The target is a Fis family transcriptional regulator from Burkholderia.

Target sequence: MDQVRSLSLKHHLALAALDTGRGDIATIVILSNVLQLSVYLDVSGDLELFRRSEVALDECVARAGQGGPWMLTDDERTALKTLVVAHDRQLATVPTHRYLDALERAQRANTLDFRVPAHSQG

Starting nanobody, numbered sequentially along the chain: EVQLVESGGGLVQPGRSLTLSCAASGSSSFLNAWGWYRQAPGKQRELVAAIGAFGTKYADSVKGRFTISRDNAKNSIYLQMNSLRPEDTALYYCARDEGVWPDLVYWGQGTQVTVSS

Predicted complex (target, then binder):
């Protein structure tokens, strides 16, 4: 099974759904997961792409929560397309163990278990 | 750098309600996860409620009585505490992560809730 090609298709279909007004919260979940994994797998240190992508998702959710359509502005589309393409390169190049480590890290973060500082005395 | 400020604590009688608030400095995103924790004297800090992008989580001891909510426009979360009991007495702390950077978690200084006759 070609998991890289299947994941890439899923990510691009989510982006297309937002681009045509056919998105929903599940579409946002998919792209949020791409963003989170892209940050964990990043080696460049260039955080601007990730910040722009985070803002794009946040603004899209905010508009939809106020009754607007699940649609992207031109700038938001550009940011999220750039993110998805960058993640395609990560999927094509990173070793499987790095991907699985990033996935485990993301799953742990999503449990909503904040670790209390080990030296908390208060 | 993010600072979290809790408010709304106080002294109340059993069975009454309180609303706690926590405001964060700077900006927020729906991707931030937030939590309320509490610490009673002589006990370890424990989770009360948490809210992330896609769900909430409650300690078993507060389910059905406490509700966490968020207002991203105000960069704030709230804890509605109903049917308060003496065992809810504690210092209540707010926590927030930085969304896709979950290793970075900020904590407030706490607000005291005391439930007593």
């Amino acid at each position: 099974m070609d998991q890289v090609r299947s994941l890439s298709l899923k990510h691009h279909l989510a982006l297309a759904a937002l681009d045509t007004g056919r998105g929903d919260i599940a579409t946002i979940v998919i792209l949020s997961n791409v963003l989170q994994l892209s940050v964990y797998l990043d080696v460049s240190g260039d955080l601007e792409l990730f910040r722009r992508s985070e803002v794009a998702l946040d603004e899209c959710v905010a508009r939809a929560g106020q009754g607007g359509p699940w649609m992207l502005t031109d700038d938001e589309r550009t940011a999220l397309k750039t993110l998805v393409v960058a993640h395609d390169r990560q999927l094509a190049t990173v070793p499987t163990h790095r991907y699985l480590d990033a996935l485990e890290r993301a799953q742990r973060a999503n449990t909503l278990d904040f670790r209390v500082p080990a030296h908390s005395q208060g | 750098e993010v600072q979290l400020v809790e408010s709304g604590g106080g002294l109340v009688q059993p069975g009454r309600s309180l609303t706690l608030s926590c405001a964060a400095s700077g900006s927020s995103s729906f991707l931030n996860a937030w939590g309320w924790y509490r610490q009673a004297p002589g006990k370890q800090r424990e989770l009360v409620a948490a809210i992330g992008a896609f769900g909430t989580k409650y300690a078993d001891s507060v389910k059905g009585r406490f509700t966490i909510s968020r207002d991203n426009a105000k960069n704030s979360i709230y804890l509605q505490m109903n049917s308060l009991r003496p065992e809810d007495t504690a210092l209540y702390y707010c926590a927030r992560d930085e969304g896709v950077w979950p290793d970075l978690v900020y904590w407030g200084q706490g607000t005291q809730v005391t439930v007593s006759s």

Every structure and binding effect here is a computer prediction, not a measurement.

Q: The binder's A33, in CDR1, rests against target F114. Any binding penalty from swapping A to N at position 33?

A: None; it's a predicted bonus, and this variant becomes the reference, the design that further swaps build on. N33 keeps target F114 and adds L112, so its extra reach probably helps.

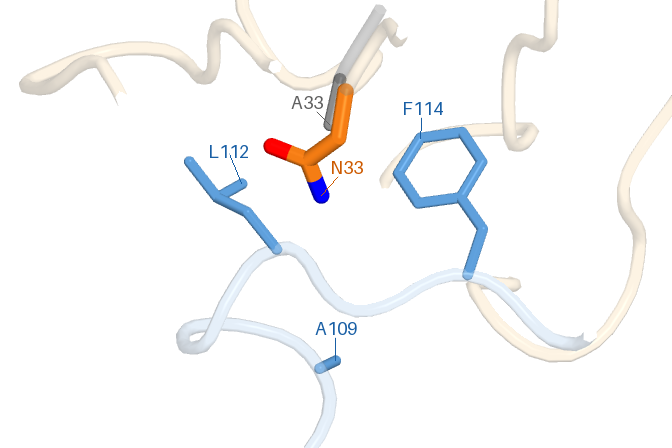
A to N at position 33, with the old side chain gray, the new one orange, and target A109, L112 and F114 blue. Each close-up shows one of several predicted models, with close polar atoms joined by dashes; the text follows the consensus of the predictions, so the two can differ.

Q: N33 now touches target L112 and F114. Would N to L at position 33 bind better or worse?

A: Far worse than the reference, by prediction. No reliable binding arrangement emerges, perhaps because branched, nonpolar leucine fits this spot poorly.

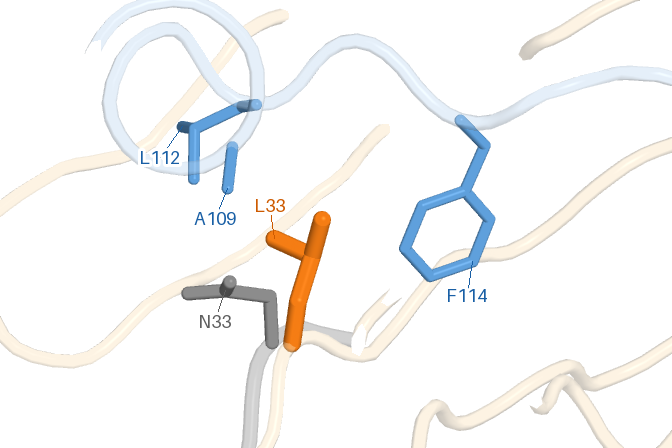
N to L at position 33, beside target A109, L112 and F114.

Q: S29 touches target E54 and hydrogen-bonds to D58, L31 grazes both, and I51 brushes target L112. Which way do S to D at position 29, L to H at 31 and I to Q at 51 push binding?

A: Steeply downward in the model, which finds no dependable complex. Aspartate may repel the target's acidic E54 and D58, though no swap is tested alone.

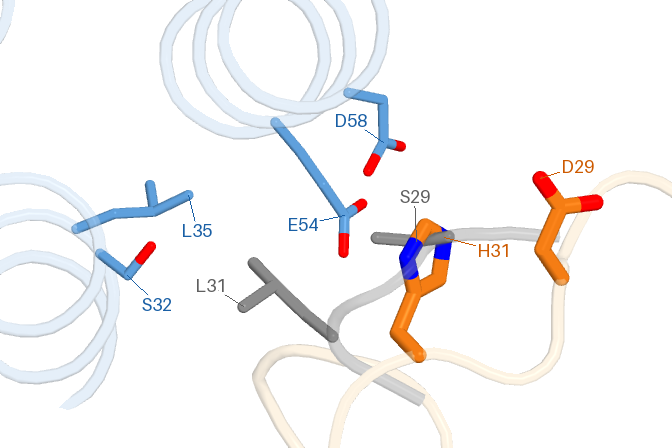
S to D at position 29 and L to H at 31, overlaid on the reference pose near target S32, L35, E54 and D58.

Q: V100, in CDR3, meets target L35, Q36 and V39. True or false: V to L at position 100 loosens binding.

A: False; predicted binding tightens, making this the reference. L100 touches target L35, V39 and E54. Its longer hydrophobic side chain seems to outweigh the loss of S29's bond to target D58 and W101's contact with target F50.

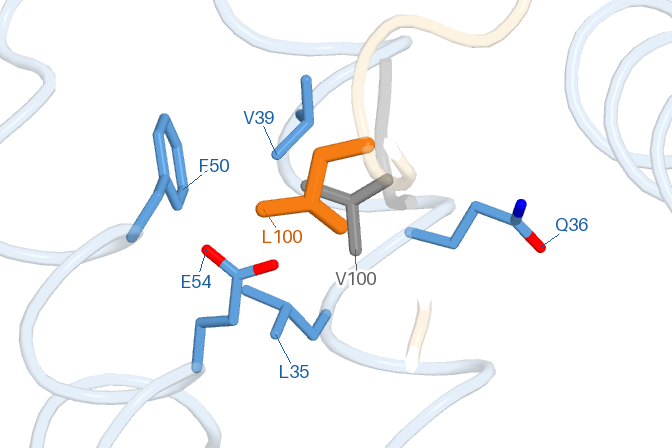
V to L at position 100, among target L35, Q36, V39, F50 and E54.

Q: F30, in CDR1, nestles against target I28, L57, D58 and V61, with a backbone hydrogen bond to D58. Any penalty from F to R at position 30?

A: Yes, a large predicted penalty, with no convincing placement. This mostly hydrophobic patch probably cannot accommodate a buried charge.

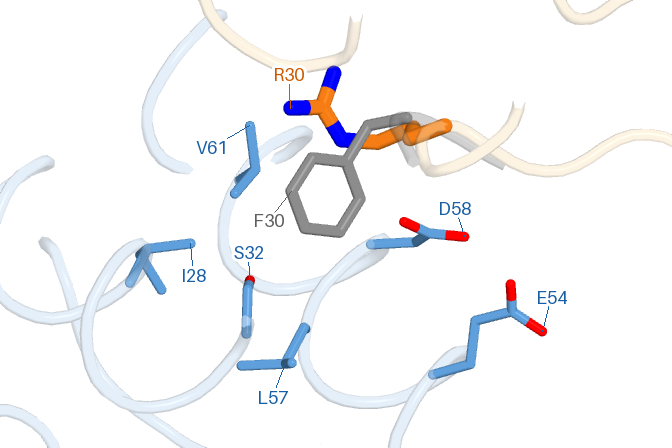
F to R at position 30, facing target I28, L57, D58 and V61.

Q: D97 grazes target F114, L100 meets target L35, V39 and E54, and W101 covers target V39 and L47. Is binding better or worse with D to T at position 97, L to V at 100 and W to Y at 101?

A: Worse than the reference, as computed. T97 settles against target F114, but V100 loses target E54, Y101 loses target L47, and the binder's K57 leaves target L112. Undoing the helpful leucine is a plausible cause.

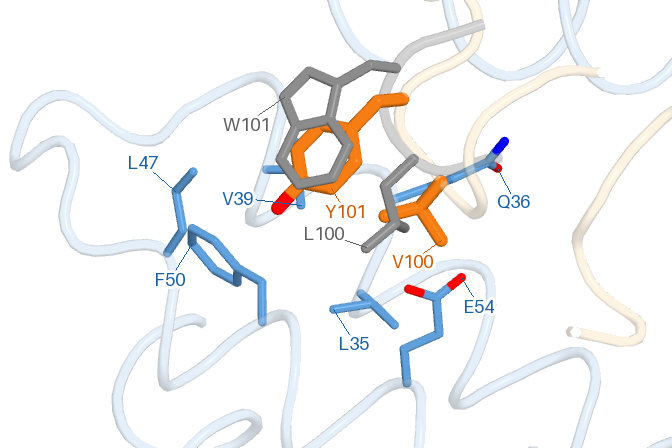
L to V at position 100 and W to Y at 101, near target L35, V39, L47 and E54.

Q: S28 skims target D58, N33 touches target L112 and F114, and L100 meets target L35, V39 and E54. Where do S to T at position 28, N to P at 33 and L to V at 100 push binding?

A: Far downward in the prediction, leaving no trustworthy pose. Proline might distort CDR1, but this step cannot separate the swaps.

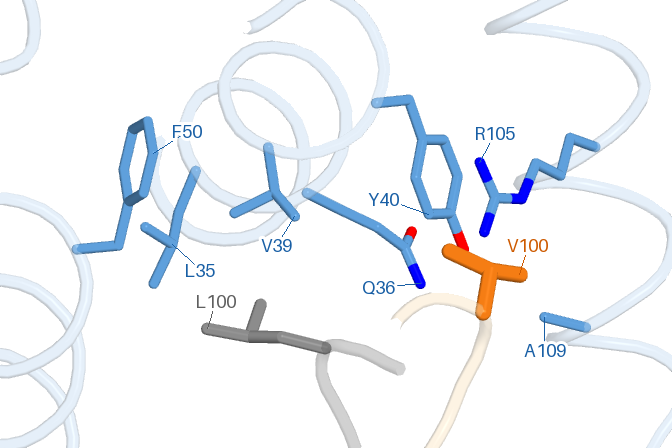
L to V at position 100, overlaid on the reference pose near target L35, Q36, V39 and Y40.

Q: F30 lies against target I28, L57, D58 and V61. True or false: F to N at position 30 weakens binding.

A: True; modelled binding is much weaker, and the pose is uncertain. A small polar group fails as arginine does, suggesting that this patch needs hydrophobic bulk.

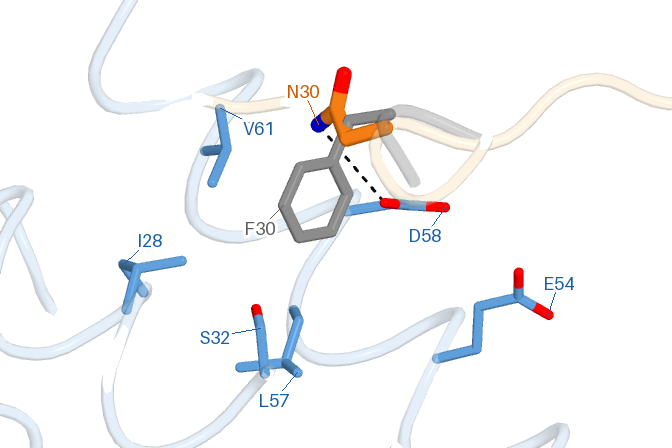
F to N at position 30, facing target I28, L57, D58 and V61.

Q: S29 hydrogen-bonds to target E54, K57 bonds to the target's T111 backbone and touches L112, and D103 forms a salt bridge with target R105. Any penalty from S to N at position 29, K to R at 57 and D to W at 103?

A: Yes, a heavy one is predicted, with no credible complex. Trading a salt bridge for a bulky ring could be costly, although any of these swaps may contribute.

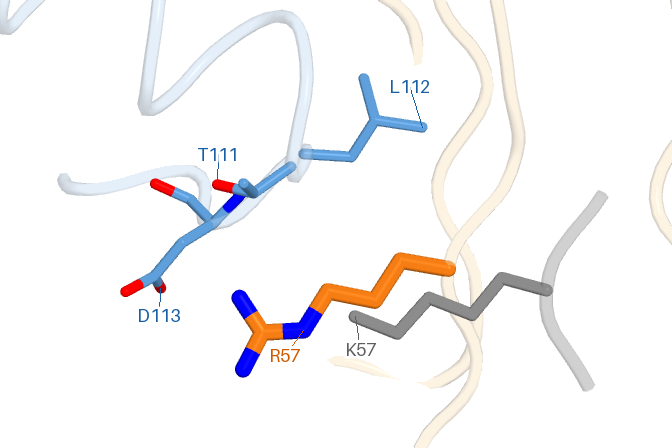
K to R at position 57, beside target T111, L112 and D113.

Q: N33 sits against target L112 and F114. Would N to P at position 33, on its own, bind better or worse?

A: Far worse than the reference, with no settled pose predicted. Proline restricts the backbone and removes its amide hydrogen, which may misshape CDR1. This swap could account for the earlier step that includes it.

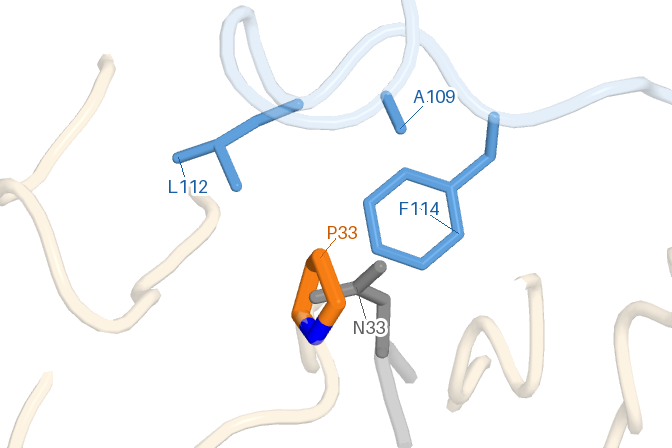
N to P at position 33, beside target A109, L112 and F114.

Q: L100 reaches target L35, V39 and E54. In which direction does L to A at position 100 push binding?

A: Downward, by prediction. A100 keeps target L35 and makes a backbone hydrogen bond to E54, but loses V39. S29 and W101 regain their contacts with target D58 and F50, apparently without making up for leucine's reach.

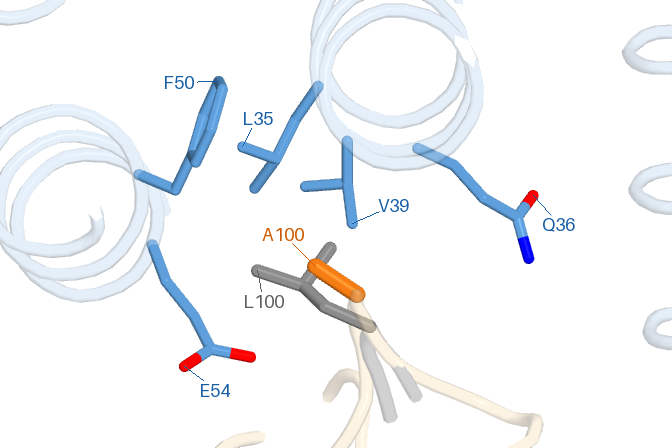
L to A at position 100, among target L35, Q36, V39, F50 and E54.

Q: G52, in CDR2, only brushes target L112. True or false: G to L at position 52 loosens binding.

A: True; expected binding falls sharply. L52 presses on target L112, but N33 loses target F114, Y37 loses target V116, and K57 loses its bond to target T111. Despite contacts gained elsewhere, the added bulk seems to shift the interface.

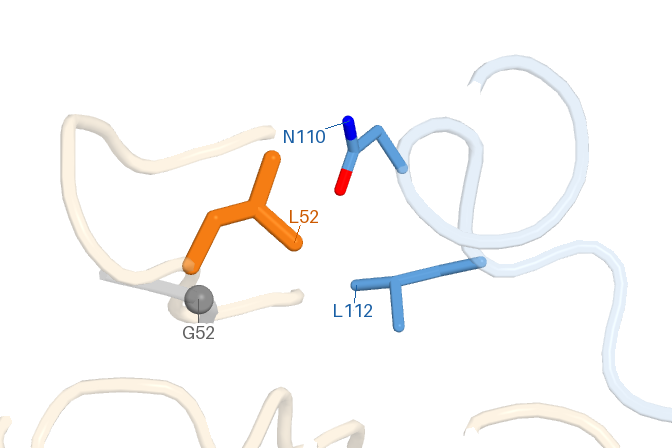
G to L at position 52, beside target N110 and L112.

Q: N32 has no lasting target contact, G55 grazes target L112, and W101 covers target V39 and L47. Any penalty from N to R at position 32, G to T at 55 and W to Y at 101?

A: None; the model gives a bonus, and all three enter the reference. R32 still lacks a steady partner, T55 only grazes target L112, and Y101 keeps just target V39, so the contacts don't explain the gain.

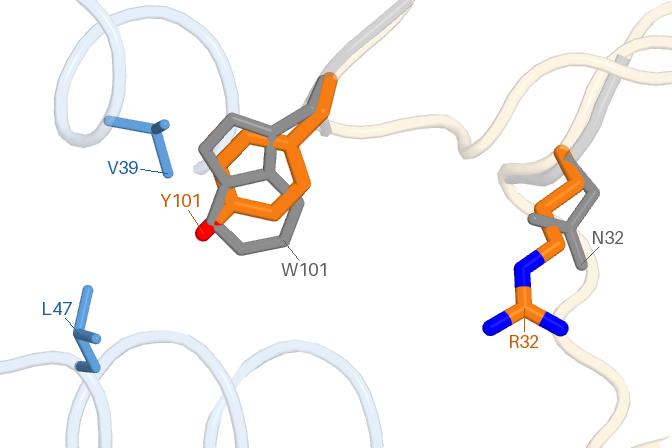
W to Y at position 101 and N to R at 32, with target V39 and L47.

Q: N33 touches target L112 and F114, T55 skims target L112, and G99 skims target Q36. Is binding better or worse with N to G at position 33, T to L at 55 and G to A at 99?

A: Far worse than the reference, as modelled. L55 leans on target L112, but G33 and A99 make only glancing contacts, and L100 loses its hold on target Q36. Removing the side chain at 33 may be part of the cost, which a new salt bridge from R32 to target E54 does not offset.

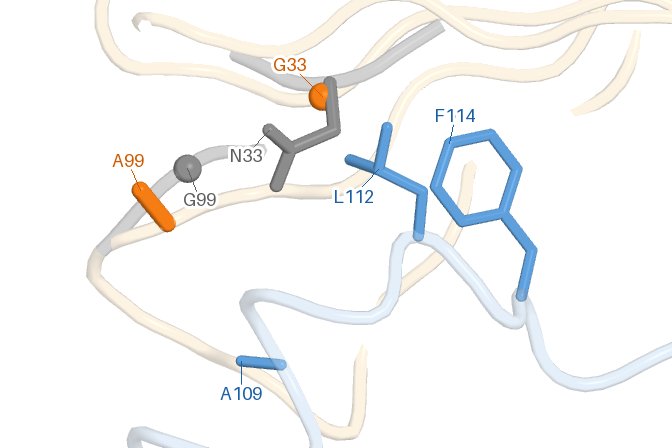
N to G at position 33 and G to A at 99, with target A109, L112 and F114.

Q: In CDR3, D97 grazes target F114, E98 has no steady partner, and G99 brushes target Q36. Which way do D to T at position 97, E to D at 98 and G to P at 99 push binding?

A: Upward in the prediction, and this becomes the reference. T97 rests on target F114, and P99 makes a backbone hydrogen bond to target Y40. R32 pairs with target E54, and N33 bonds to the target's A109 backbone. These gains, perhaps with a stiffer loop, seem to outweigh some lost L100 contacts and D98's closeness to the like-charged target E54.

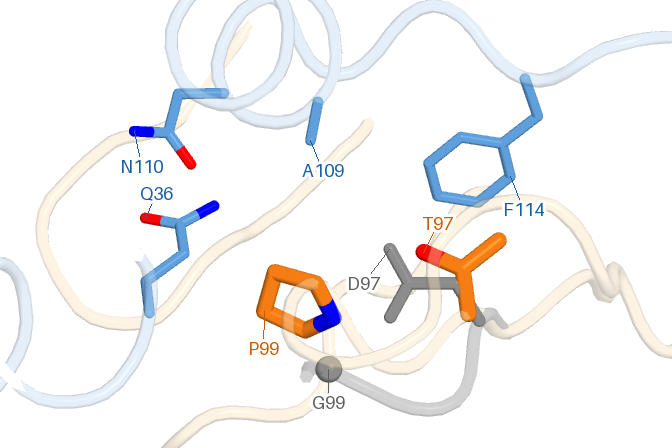
G to P at position 99 and D to T at 97, near target Q36, A109, N110 and F114.

Q: Y101 leans on target V39. True or false: Y to R at position 101 weakens binding.

A: True, it is predicted to bind less tightly. R101 merely skims target L47, and the hydrogen bonds to target A109 and Y40 disappear. An aromatic ring probably suits target V39 better than a flexible, charged chain.

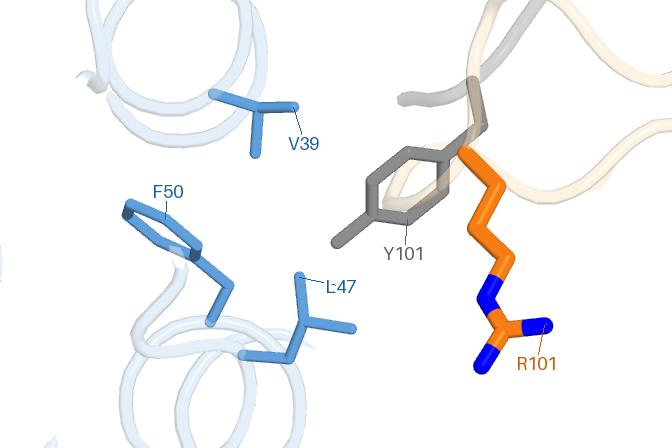
Y to R at position 101, near target V39, L47 and F50.

Q: W34 grazes target F114, T55 grazes target L112, and P99 has a backbone bond to target Y40. Any penalty from W to Y at position 34, T to W at 55 and P to S at 99?

A: Yes, a large computed penalty. Y34 brushes target L112, and W55 and S99 both hydrogen-bond to target N110. However, N33 loses target F114, while Y37 loses its bond to that residue and its contact with target V116. Those losses may matter more than the new bonds.

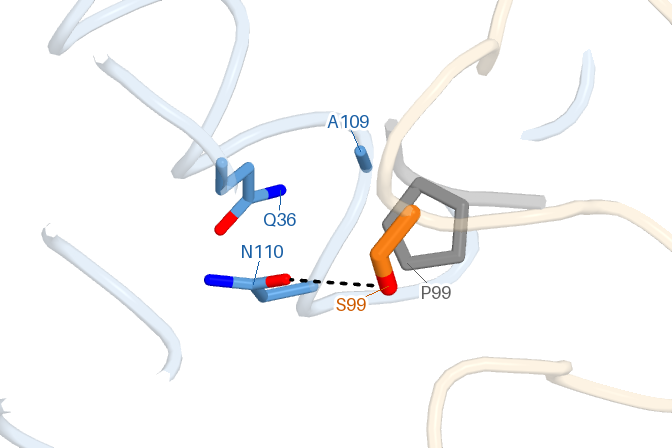
P to S at position 99, near target Q36, A109 and N110.

The best design, predicted to bind far better than the start, carries R32, N33, T55, T97, D98, P99, L100 and Y101: EVQLVESGGGLVQPGRSLTLSCAASGSSSFLRNWGWYRQAPGKQRELVAAIGAFTTKYADSVKGRFTISRDNAKNSIYLQMNSLRPEDTALYYCARTDPLYPDLVYWGQGTQVTVSS

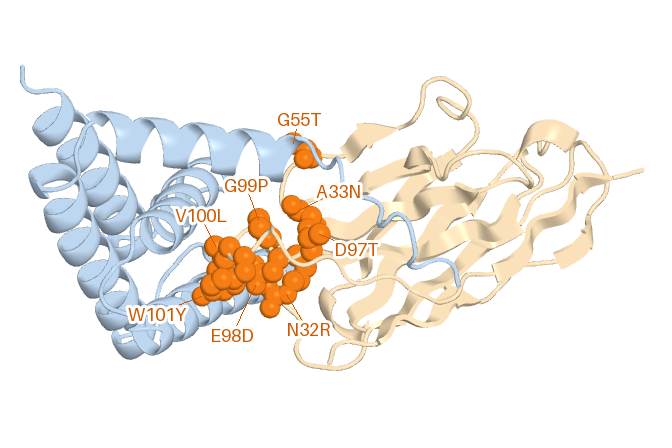
The whole final complex, with the target pale blue, the binder pale orange and the side chains that differ from the start as orange spheres.

The predictions favor a binder with phenylalanine at 30 against target I28, L57 and V61, leucine at 100 against target L35 and V39, and an aromatic ring at 101. Along the target's loop from T111 to P117, they favor asparagine at 33, supported by the binder's Y37, K57 and W107. Salt bridges from R32 to target E54 and from D103 to target R105 accompany this packing. T97 and P99 also fit, though their benefit appears only within a group of swaps.

The predictions argue against polar or charged residues at 30, leucine or proline at 33, bulk at 52, shorter side chains at 100 and arginine at 101. They also disfavor new contacts that come at the expense of the hold on target F114 and V116.